A protein surface that mixes greasy and polar groups sets a binder two tasks: it must cover the hydrocarbon closely, and it must offer partners to the polar atoms it takes away from water. The site on this target, a bacterial orphan protein, is such a surface. Its strands display valine and isoleucine beside tyrosine, serine and lysine, with loops and a helix at the border.

The target sequence is: MKLLHLQLFWYEKHHTLLEMEDLPVLTPTQEQELKEWVKCRRKILSYEAHQQPWVKVNVDGFSSTLHLKPNGTLVEQDLFSEKKLQGLWKVNDGFLFIKVISGEFIVEYQIVGNTQQNIHCGIEYINGRLSTYSKFIQTK

The starting binder is a nanobody with the sequence: QLQLVESGGGLVQAGGSLRLSCTASGSTEYMGWFRQGPGKEREFVAVITRSSGSTYYVDSVKGRFTISRDNAKNTLYLQMNSLKSEDTAVYYCAAFDITSPSDDYWGKGTRVTVSS

Modelled complex:
């Protein structure tokens, strides 16, 4: 069982975003529900991650684009302010990890693929603290 | 359970215009259009927010397509101008929210064919 899967599954079922260490021990029924939820996930591969821009949307309605480059760098552009932030990305165990530097803040996105769909999900951390759940649109 | 029904697809000549509609049985913060061309994977086209009406478009349609929504009617629109053969696809309406963790909702699609 992958803790990021459990964290995302728990949020989607219970509307509560928990730190990984606070995730509950599942009942047998919840374990079965998790297994079904995991069937709708897929691995994100490095070669696909940089083939197109991504669109991040979150609970505050703010949107940005993420332009991943083959060398592991990226640019995040806020759709409304035209500000550009620099960052790094990697794929590890089929999850897409992104870190972006915004002045005094380090923002991290941990993204899980959705099989047969372009809308993926992930969790945001700000300076190592849990922040929010977001959707990530793979535009191609 | 949210229902989405697309309409307005059809055959149009290159350079022409077409307007797609998607009627939703409820409201979500985000609504958008995706498309799947012959032999291609589904791709993003445009998205719009309910609260501010903010929009974002894939580069290939920017300046030609306009997404809009009528929040009172729970209806999403896509005005497609200056159509090209590469715009030929099944167009899907999508609705999703981040504050209410439900599955993303998709319509069955409406076909657009752009002839030369």
């Amino acid at each position: 069982m992958k803790l990021l899967h459990l964290q995302l599954f728990w949020y989607e079922k219970h509307h509560t975003l928990l730190e990984m260490e606070d995730l509950p021990v599942l009942t047998p029924t919840q374990e079965q529900e998790l297994k079904e939820w995991v069937k709708c996930r897929r691995k994100i591969l490095s070669y696909e991650a940089h083939q197109q821009p991504w669109v991040k949307v979150n609970v505050d309605g703010f949107s940005s684009t993420l332009h991943l480059k083959p060398n592991g760098t990226l640019v995040e552009q806020d759709l409304f302010s035209e500000k550009k932030l620099q960052g790094l990305w990697k794929v590890n165990d089929g999850f897409l990890f992104i870190k972006v530097i915004s002045g005094e803040f380090i923002v991290e996105y941990q993204i899980v693929g959705n099989t047969q769909q372009n809308i993926h999900c992930g969790i945001e951390y700000i300076n190592g603290r849990l922040s929010t759940y977001s959707k990530f649109i793979q535009t191609k | 359970q949210l229902q989405l029904v697309e309409s307005g697809g059809g055959l149009v000549q290159a350079g022409g215009s077409l307007r797609l509609s998607c009627t939703a049985s409820g409201s979500t913060e985000y609504m958008g259009w995706f498309r799947q061309g012959p032999g291609k994977e589904r791709e993003f086209v445009a998205v719009i927010t309910r609260s501010s009406g903010s929009t974002y478009y894939v580069d290939s349609v920017k300046g030609r397509f306009t997404i809009s929504r009528d929040n009172a009617k729970n209806t999403l629109y896509l005005q497609m101008n200056s159509l090209k053969s590469e715009d030929t696809a099944v167009y899907y309406c999508a609705a999703f929210d981040i504050t209410s963790p439900s599955d993303d909702y998709w319509g069955k699609g409406t076909r657009v064919t752009v002839s030369s």

Residues are numbered sequentially along each chain, not by an antibody convention. Every statement about binding is a prediction drawn from a modelled interface, so structures and outcomes alike are computed rather than measured.

In the starting design, which serves as the first lead, binder framework residues F34, F44 and W106 cover a patch around target I119 and I137. The third variable loop, CDR3, lies across the target's strands and reaches its helix, while binder Y30 and Y56 rest on target V57 and V55, respectively.

In the Y56H variant, the bond with the target is predicted to be weaker than in the current lead. Binder Y56, at the end of CDR2, lies against target V55, T65 and L79. Histidine is more polar and may suit this largely greasy patch less well, although the model cannot place the variant reliably. The starting design remains the lead.

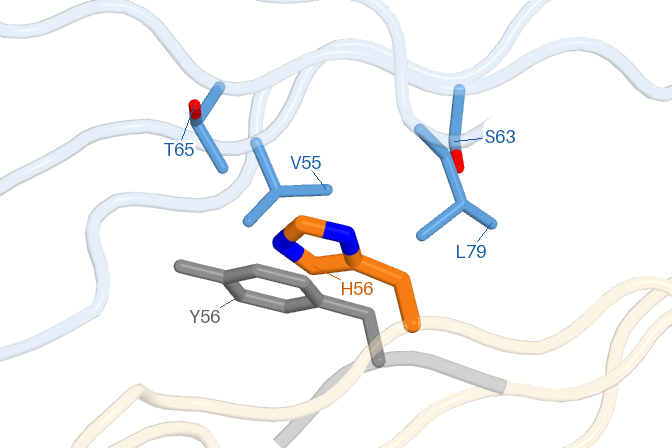
Y56H beside target V55, S63, T65 and L79, with the old side chain gray, the new one orange and target residues blue. Here and below, any dashes link polar atoms that lie close in one sampled model; the text goes by what most predictions agree on, which may be fewer bonds.

If Y56V, T99M and S102G are made together, the binder is expected to bind far better. Binder V56 keeps the contacts with target V55 and L79 but gives up T65. M99 touches target V59 as threonine does, and G102 loses only a glancing contact with target K135. Elsewhere, binder F44, S100 and P101 gain contacts with target V55, H15 and Y133, respectively. A compact valine and a flexible glycine may let the binder settle closer, but no single change can take the credit. All three pass into the new lead.

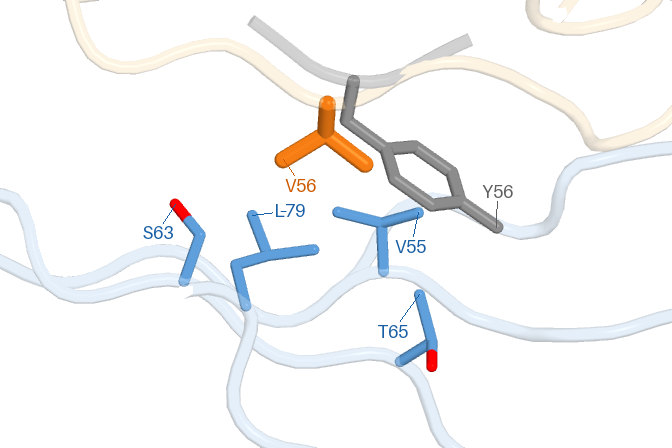
Y56V beside target V55, S63, T65 and L79.

With V56Y, M99P and P101I, predicted binding goes down sharply. In the lead, binder V56 meets target V55 and L79, M99 meets V59, and P101 nestles against Y11, E12 and Y133. The variant has no dependable placement. Removing one proline and installing another moves a backbone constraint within CDR3, which may reshape the loop, and the returning tyrosine may also contribute.

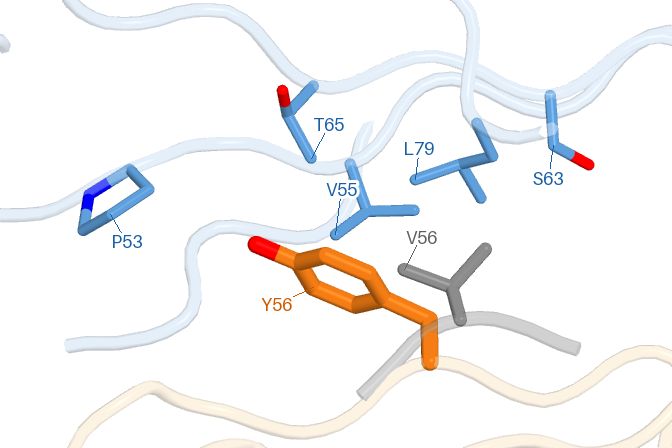
V56Y among target P53, V55, S63, T65 and L79.

If Y30F, S54Y and V56Q are introduced, the computed verdict is severe impairment. Binder Y30, in CDR1, hydrogen-bonds to the backbone of target N58, and phenylalanine lacks its hydroxyl. Tyrosine adds bulk where binder S54 touches target F80, while glutamine brings an amide to target V55 and L79. Any of these could be costly, and the modelled complex is too uncertain to distinguish them.

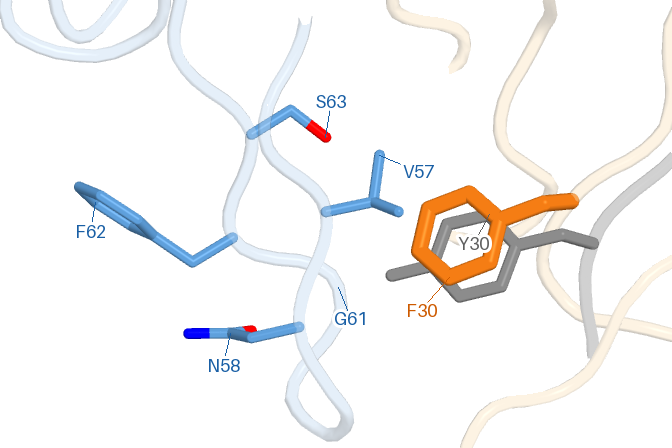
Y30F near target V57, N58, G61, F62 and S63.

Against the target, the form carrying Y30T, P101Y and G102R is predicted to perform far worse than the current lead. Its new contacts cannot be assigned. Threonine has less reach toward target V57 and N58, and two large side chains replace a compact proline-glycine pair beside the target helix. Crowding or an altered loop shape is a plausible cause.

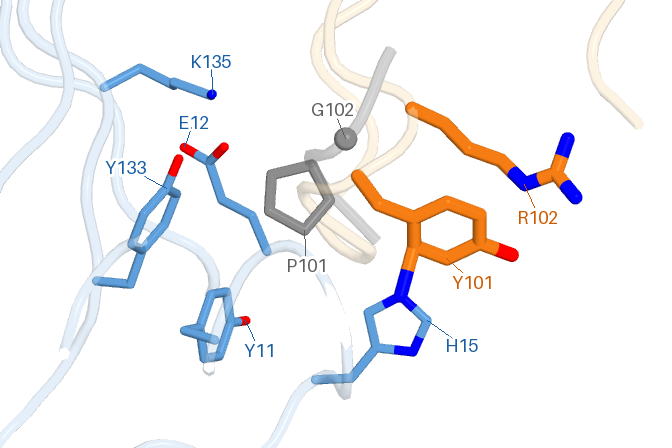
P101Y and G102R with target Y11, E12, H15, Y133 and K135.

In the F96R variant, modelled binding is far weaker than in the current lead. Binder F96, near the base of CDR3, lies against target V57, I119 and K135. The variant finds no reliable position, but the chemistry suggests a reason: arginine brings a positive charge to two hydrophobic residues and a lysine that is already positive.

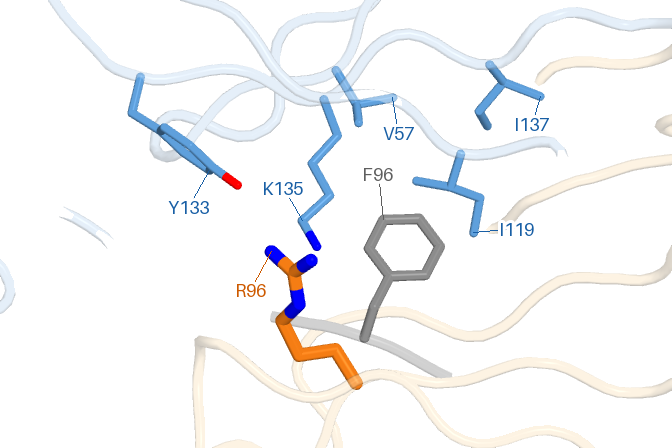
F96R, laid onto the lead's pose, with target V57, I119, Y133, K135 and I137.

If P101V alone is made, the binder is expected to bind far worse. Proline's fit against target Y11, E12 and Y133 gives way to an ill-defined complex. Valine is nonpolar and similar in size, so greasiness alone seems insufficient here. The proline ring probably matters for its exact shape or for the restraint it places on the backbone.

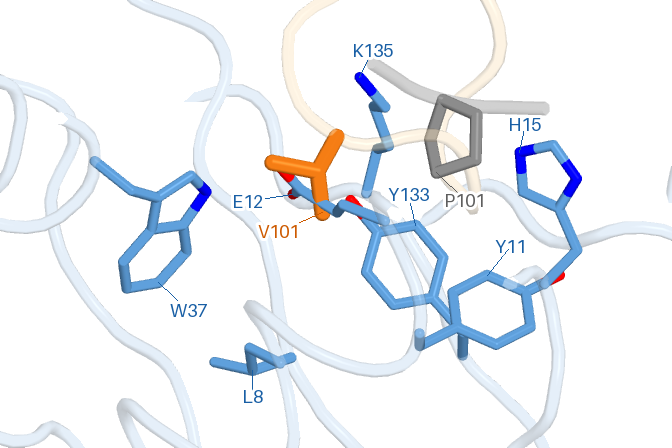
P101V, laid onto the lead's pose, with target residues including Y11, E12, H15 and Y133.

For Y30F, V56N and D104Q, predicted binding falls steeply. In the lead, binder D104 forms a salt bridge with target K135, which neutral glutamine cannot reproduce. The variant also removes the hydroxyl facing target N58 and puts a polar amide by target V55 and L79. With no trustworthy arrangement to inspect, the loss cannot be divided among the three.

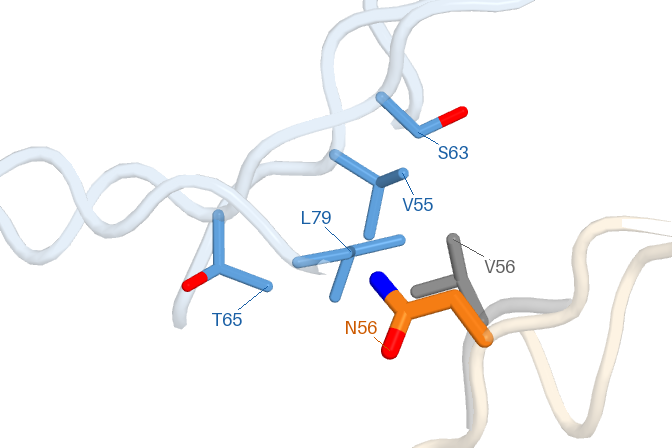
V56N, superimposed on the lead's pose, beside target V55, S63, T65 and L79.

If S54M, V56H and P101W are introduced, the prediction is a large impairment. Each side chain grows: one by target F80, one by V55 and L79, and one by the helix. Where they settle is unclear. The P101V result makes loss of the proline a likely contributor, without excusing the other changes.

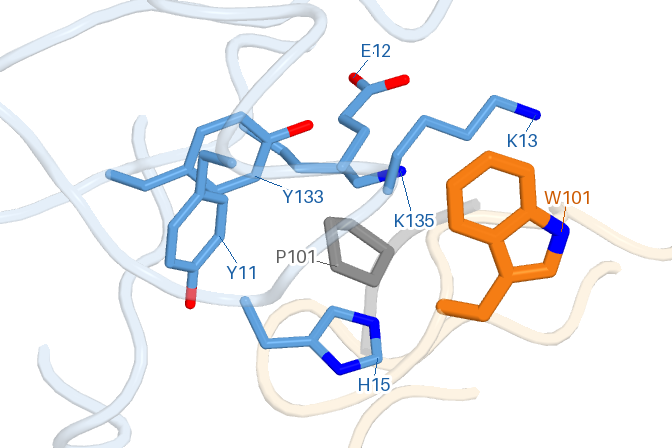
P101W, superimposed on the lead's pose, with target Y11, E12, K13, H15, Y133 and K135.

Against the target, the I98V form is predicted to perform better than the current lead. Binder V98, in CDR3, retains the backbone hydrogen bond to target Y11 and still touches N58, V59, Y133 and K135. Both it and binder F96 lose contact with target V57. The contacts do not explain the gain, though a side chain one carbon smaller may fit with less strain. V98 is carried forward.

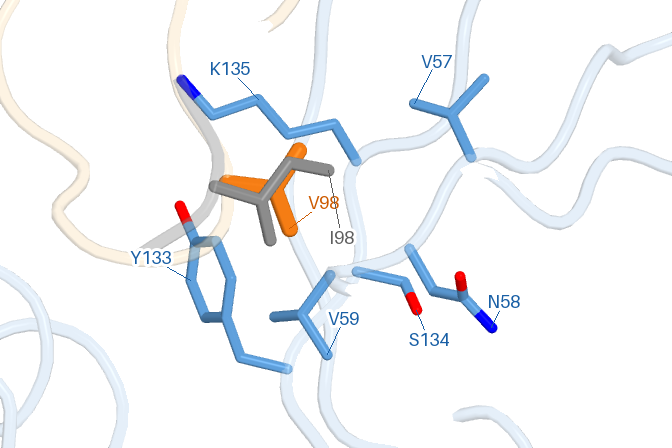
I98V among target V57, N58, V59, Y133, S134 and K135.

In the variant with Y30S, V98W and S100H, the computed bond with the target is far weaker than in the current lead. Tryptophan may be too large for the space between target V59, Y133 and K135. The binder also loses the ring that covers target V57 and gains bulk beside target H15. No stable picture of the new contacts emerges to separate these effects.

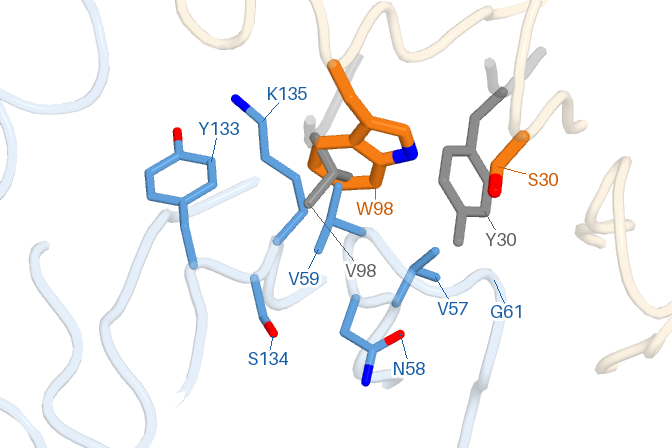
V98W and Y30S with target residues including V57, N58, V59, Y133 and K135.

If T55W, F96L and P101K are made, the binder is predicted to bind far worse. Binder T55 only grazes target L79, but F96 covers target I119 and K135, and P101 now adds a backbone hydrogen bond with target H15 to its helix contacts. The variant cannot be positioned with confidence. The earlier single changes cast suspicion on the loss of the two rings.

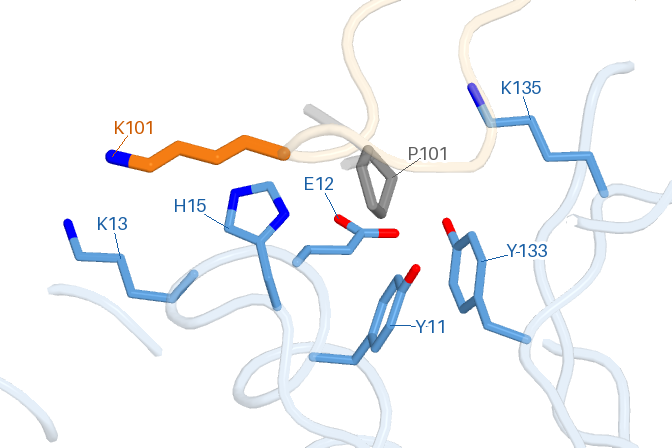
P101K beside target Y11, E12, K13, H15, Y133 and K135.

With S54G, V56S and S100D, expected binding drops a long way. Glycine removes a side chain that just brushes target F80, serine offers little hydrocarbon to target V55 and L79, and aspartate puts a charge beside target H15. Poorer cover of the greasy patch is one reasonable explanation, although the variant's geometry is unresolved.

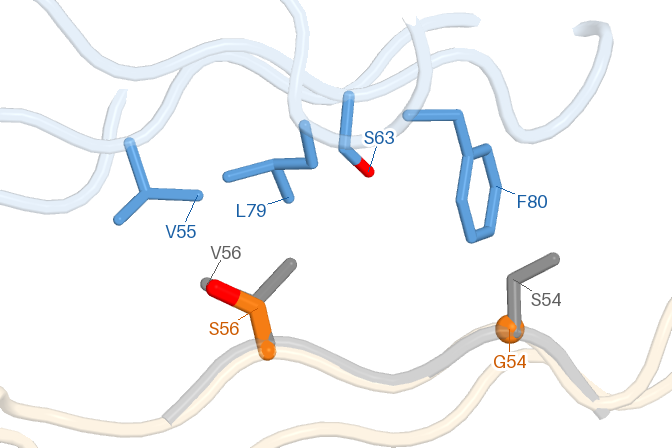
V56S and S54G, laid onto the lead's pose, with target V55, S63, L79 and F80.

If F96Y, P101L and D104S are introduced, the modelled verdict is again severe impairment. The changes add a hydroxyl near target I119, remove the proline at the target helix, and take away the charge that pairs with target K135. New contacts cannot be read reliably, and disturbance at several points of CDR3 may be responsible.

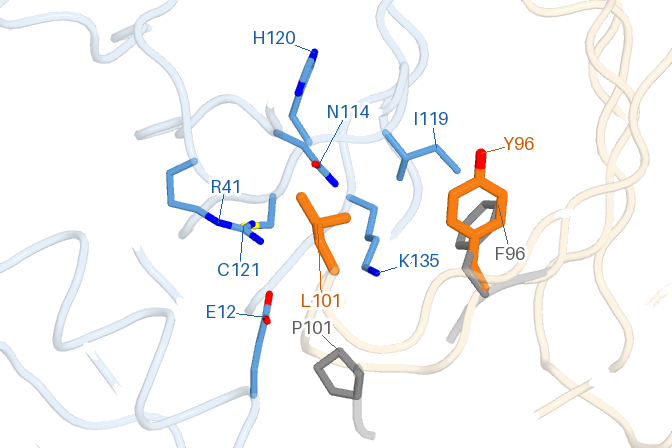
P101L and F96Y, laid onto the lead's pose, with target residues including E12, I119 and K135.

Against the target, the form with Y30N, V47K and M99T is predicted to perform better than the current lead. Binder V47, just before CDR2, makes no steady contact, whereas K47 lies along target V57 and hydrogen-bonds to S63. Lysine suits such a spot, having a hydrocarbon stem and a polar tip. Binder N30 now only skims V57, and T99 keeps the backbone hydrogen bond to target Y11 while releasing V59.

Meanwhile, binder T49 gains a hydrogen bond to the backbone of target G61, and binder F96 and V98 pick up V57. These contacts may replace the work of the tyrosine, though the changes are not tested separately. All three enter the lead.

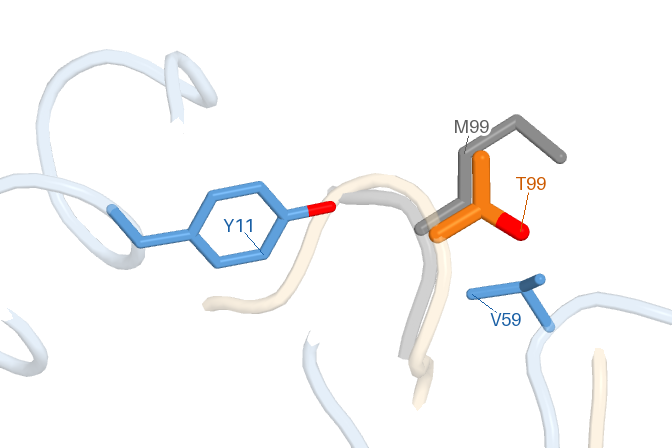
M99T beside target Y11 and V59.

In the variant with K47V, V98I and S100I, predicted binding is far weaker than in the current lead. Binder V47 touches target I137 but loses V57 and the bond to S63. I98 gains a backbone bond to target Y11 and leaves S134, while I100 still meets target H15. Backbone hydrogen bonds from binder D97 to target K135 and from binder P101 to target H15 disappear. New bonds from binder S51 and S52 to the target backbone at D60 and G61 apparently do not compensate. Losing lysine may be especially costly once binder Y30 is gone.

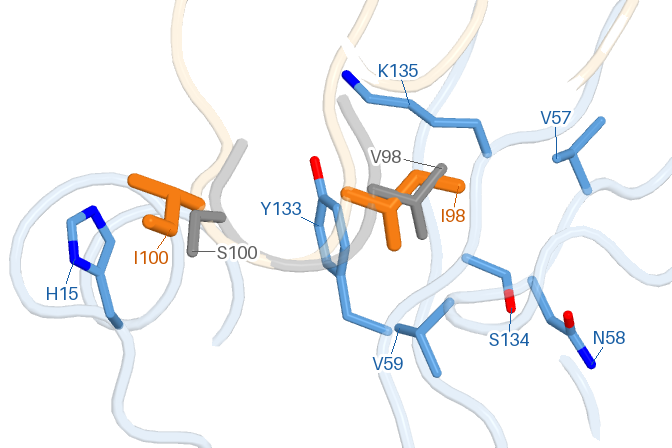
V98I and S100I with target H15, V57, N58, V59, Y133, S134 and K135.

If S100D alone is made, the binder is expected to bind worse. Binder S100 rests against target H15, and aspartate turns that contact into a hydrogen bond. However, the backbone bond from binder P101 to the same histidine is lost. The exchange may not repay the cost of partly removing a carboxylate from water, and serine stays.

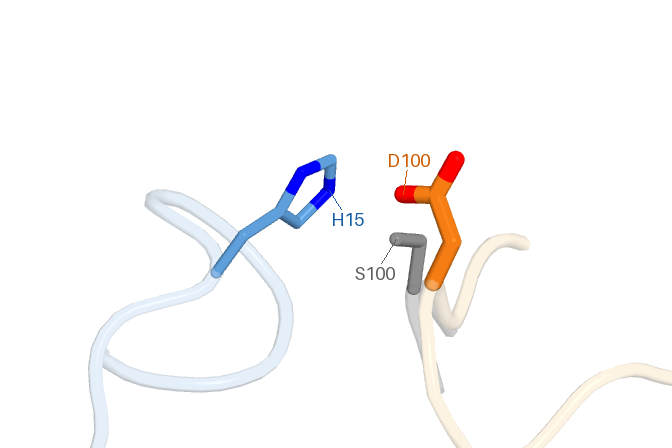
S100D beside target H15.

The best design overall is therefore the lead formed by Y30N, V47K and M99T. It differs from the start by Y30N, V47K, Y56V, I98V and S102G, with position 99 back at threonine. Its interface is modelled with confidence, and it is predicted to bind far better than the starting design.

Its sequence is: QLQLVESGGGLVQAGGSLRLSCTASGSTENMGWFRQGPGKEREFVAKITRSSGSTVYVDSVKGRFTISRDNAKNTLYLQMNSLKSEDTAVYYCAAFDVTSPGDDYWGKGTRVTVSS

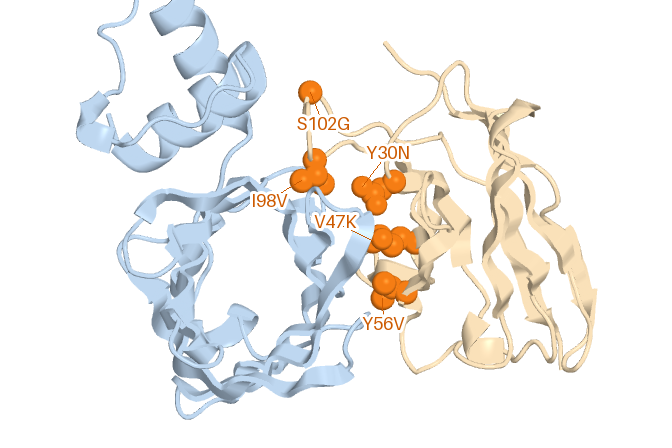
The whole final complex, with the target pale blue, the binder pale orange and side chains that differ from the start as orange spheres.

The predictions favor a binder that covers this target's strands with closely fitting nonpolar groups and pairs the polar atoms around them. In CDR3, that means phenylalanine at 96 against target V57, I119 and K135, a compact valine at 98, a small neutral serine at 100, and proline at 101 against the helix. Single changes support each of these choices. Support is less direct for a small hydrophobe at 56 facing target V55 and L79, lysine at 47 spanning target V57 and S63, glycine at 102, and aspartate at 104 paired with target K135. Binder F34, R42, E43, F44 and W106 supply the framework contacts and are never varied.

The predictions disfavor a positive charge at binder position 96, a negative charge at 100, and every tested replacement of P101. Variants with polar side chains at 56 or a bulky ring at 98 also fare poorly, though mostly in company with other changes. An added hydrogen bond should be weighed against the contacts it displaces.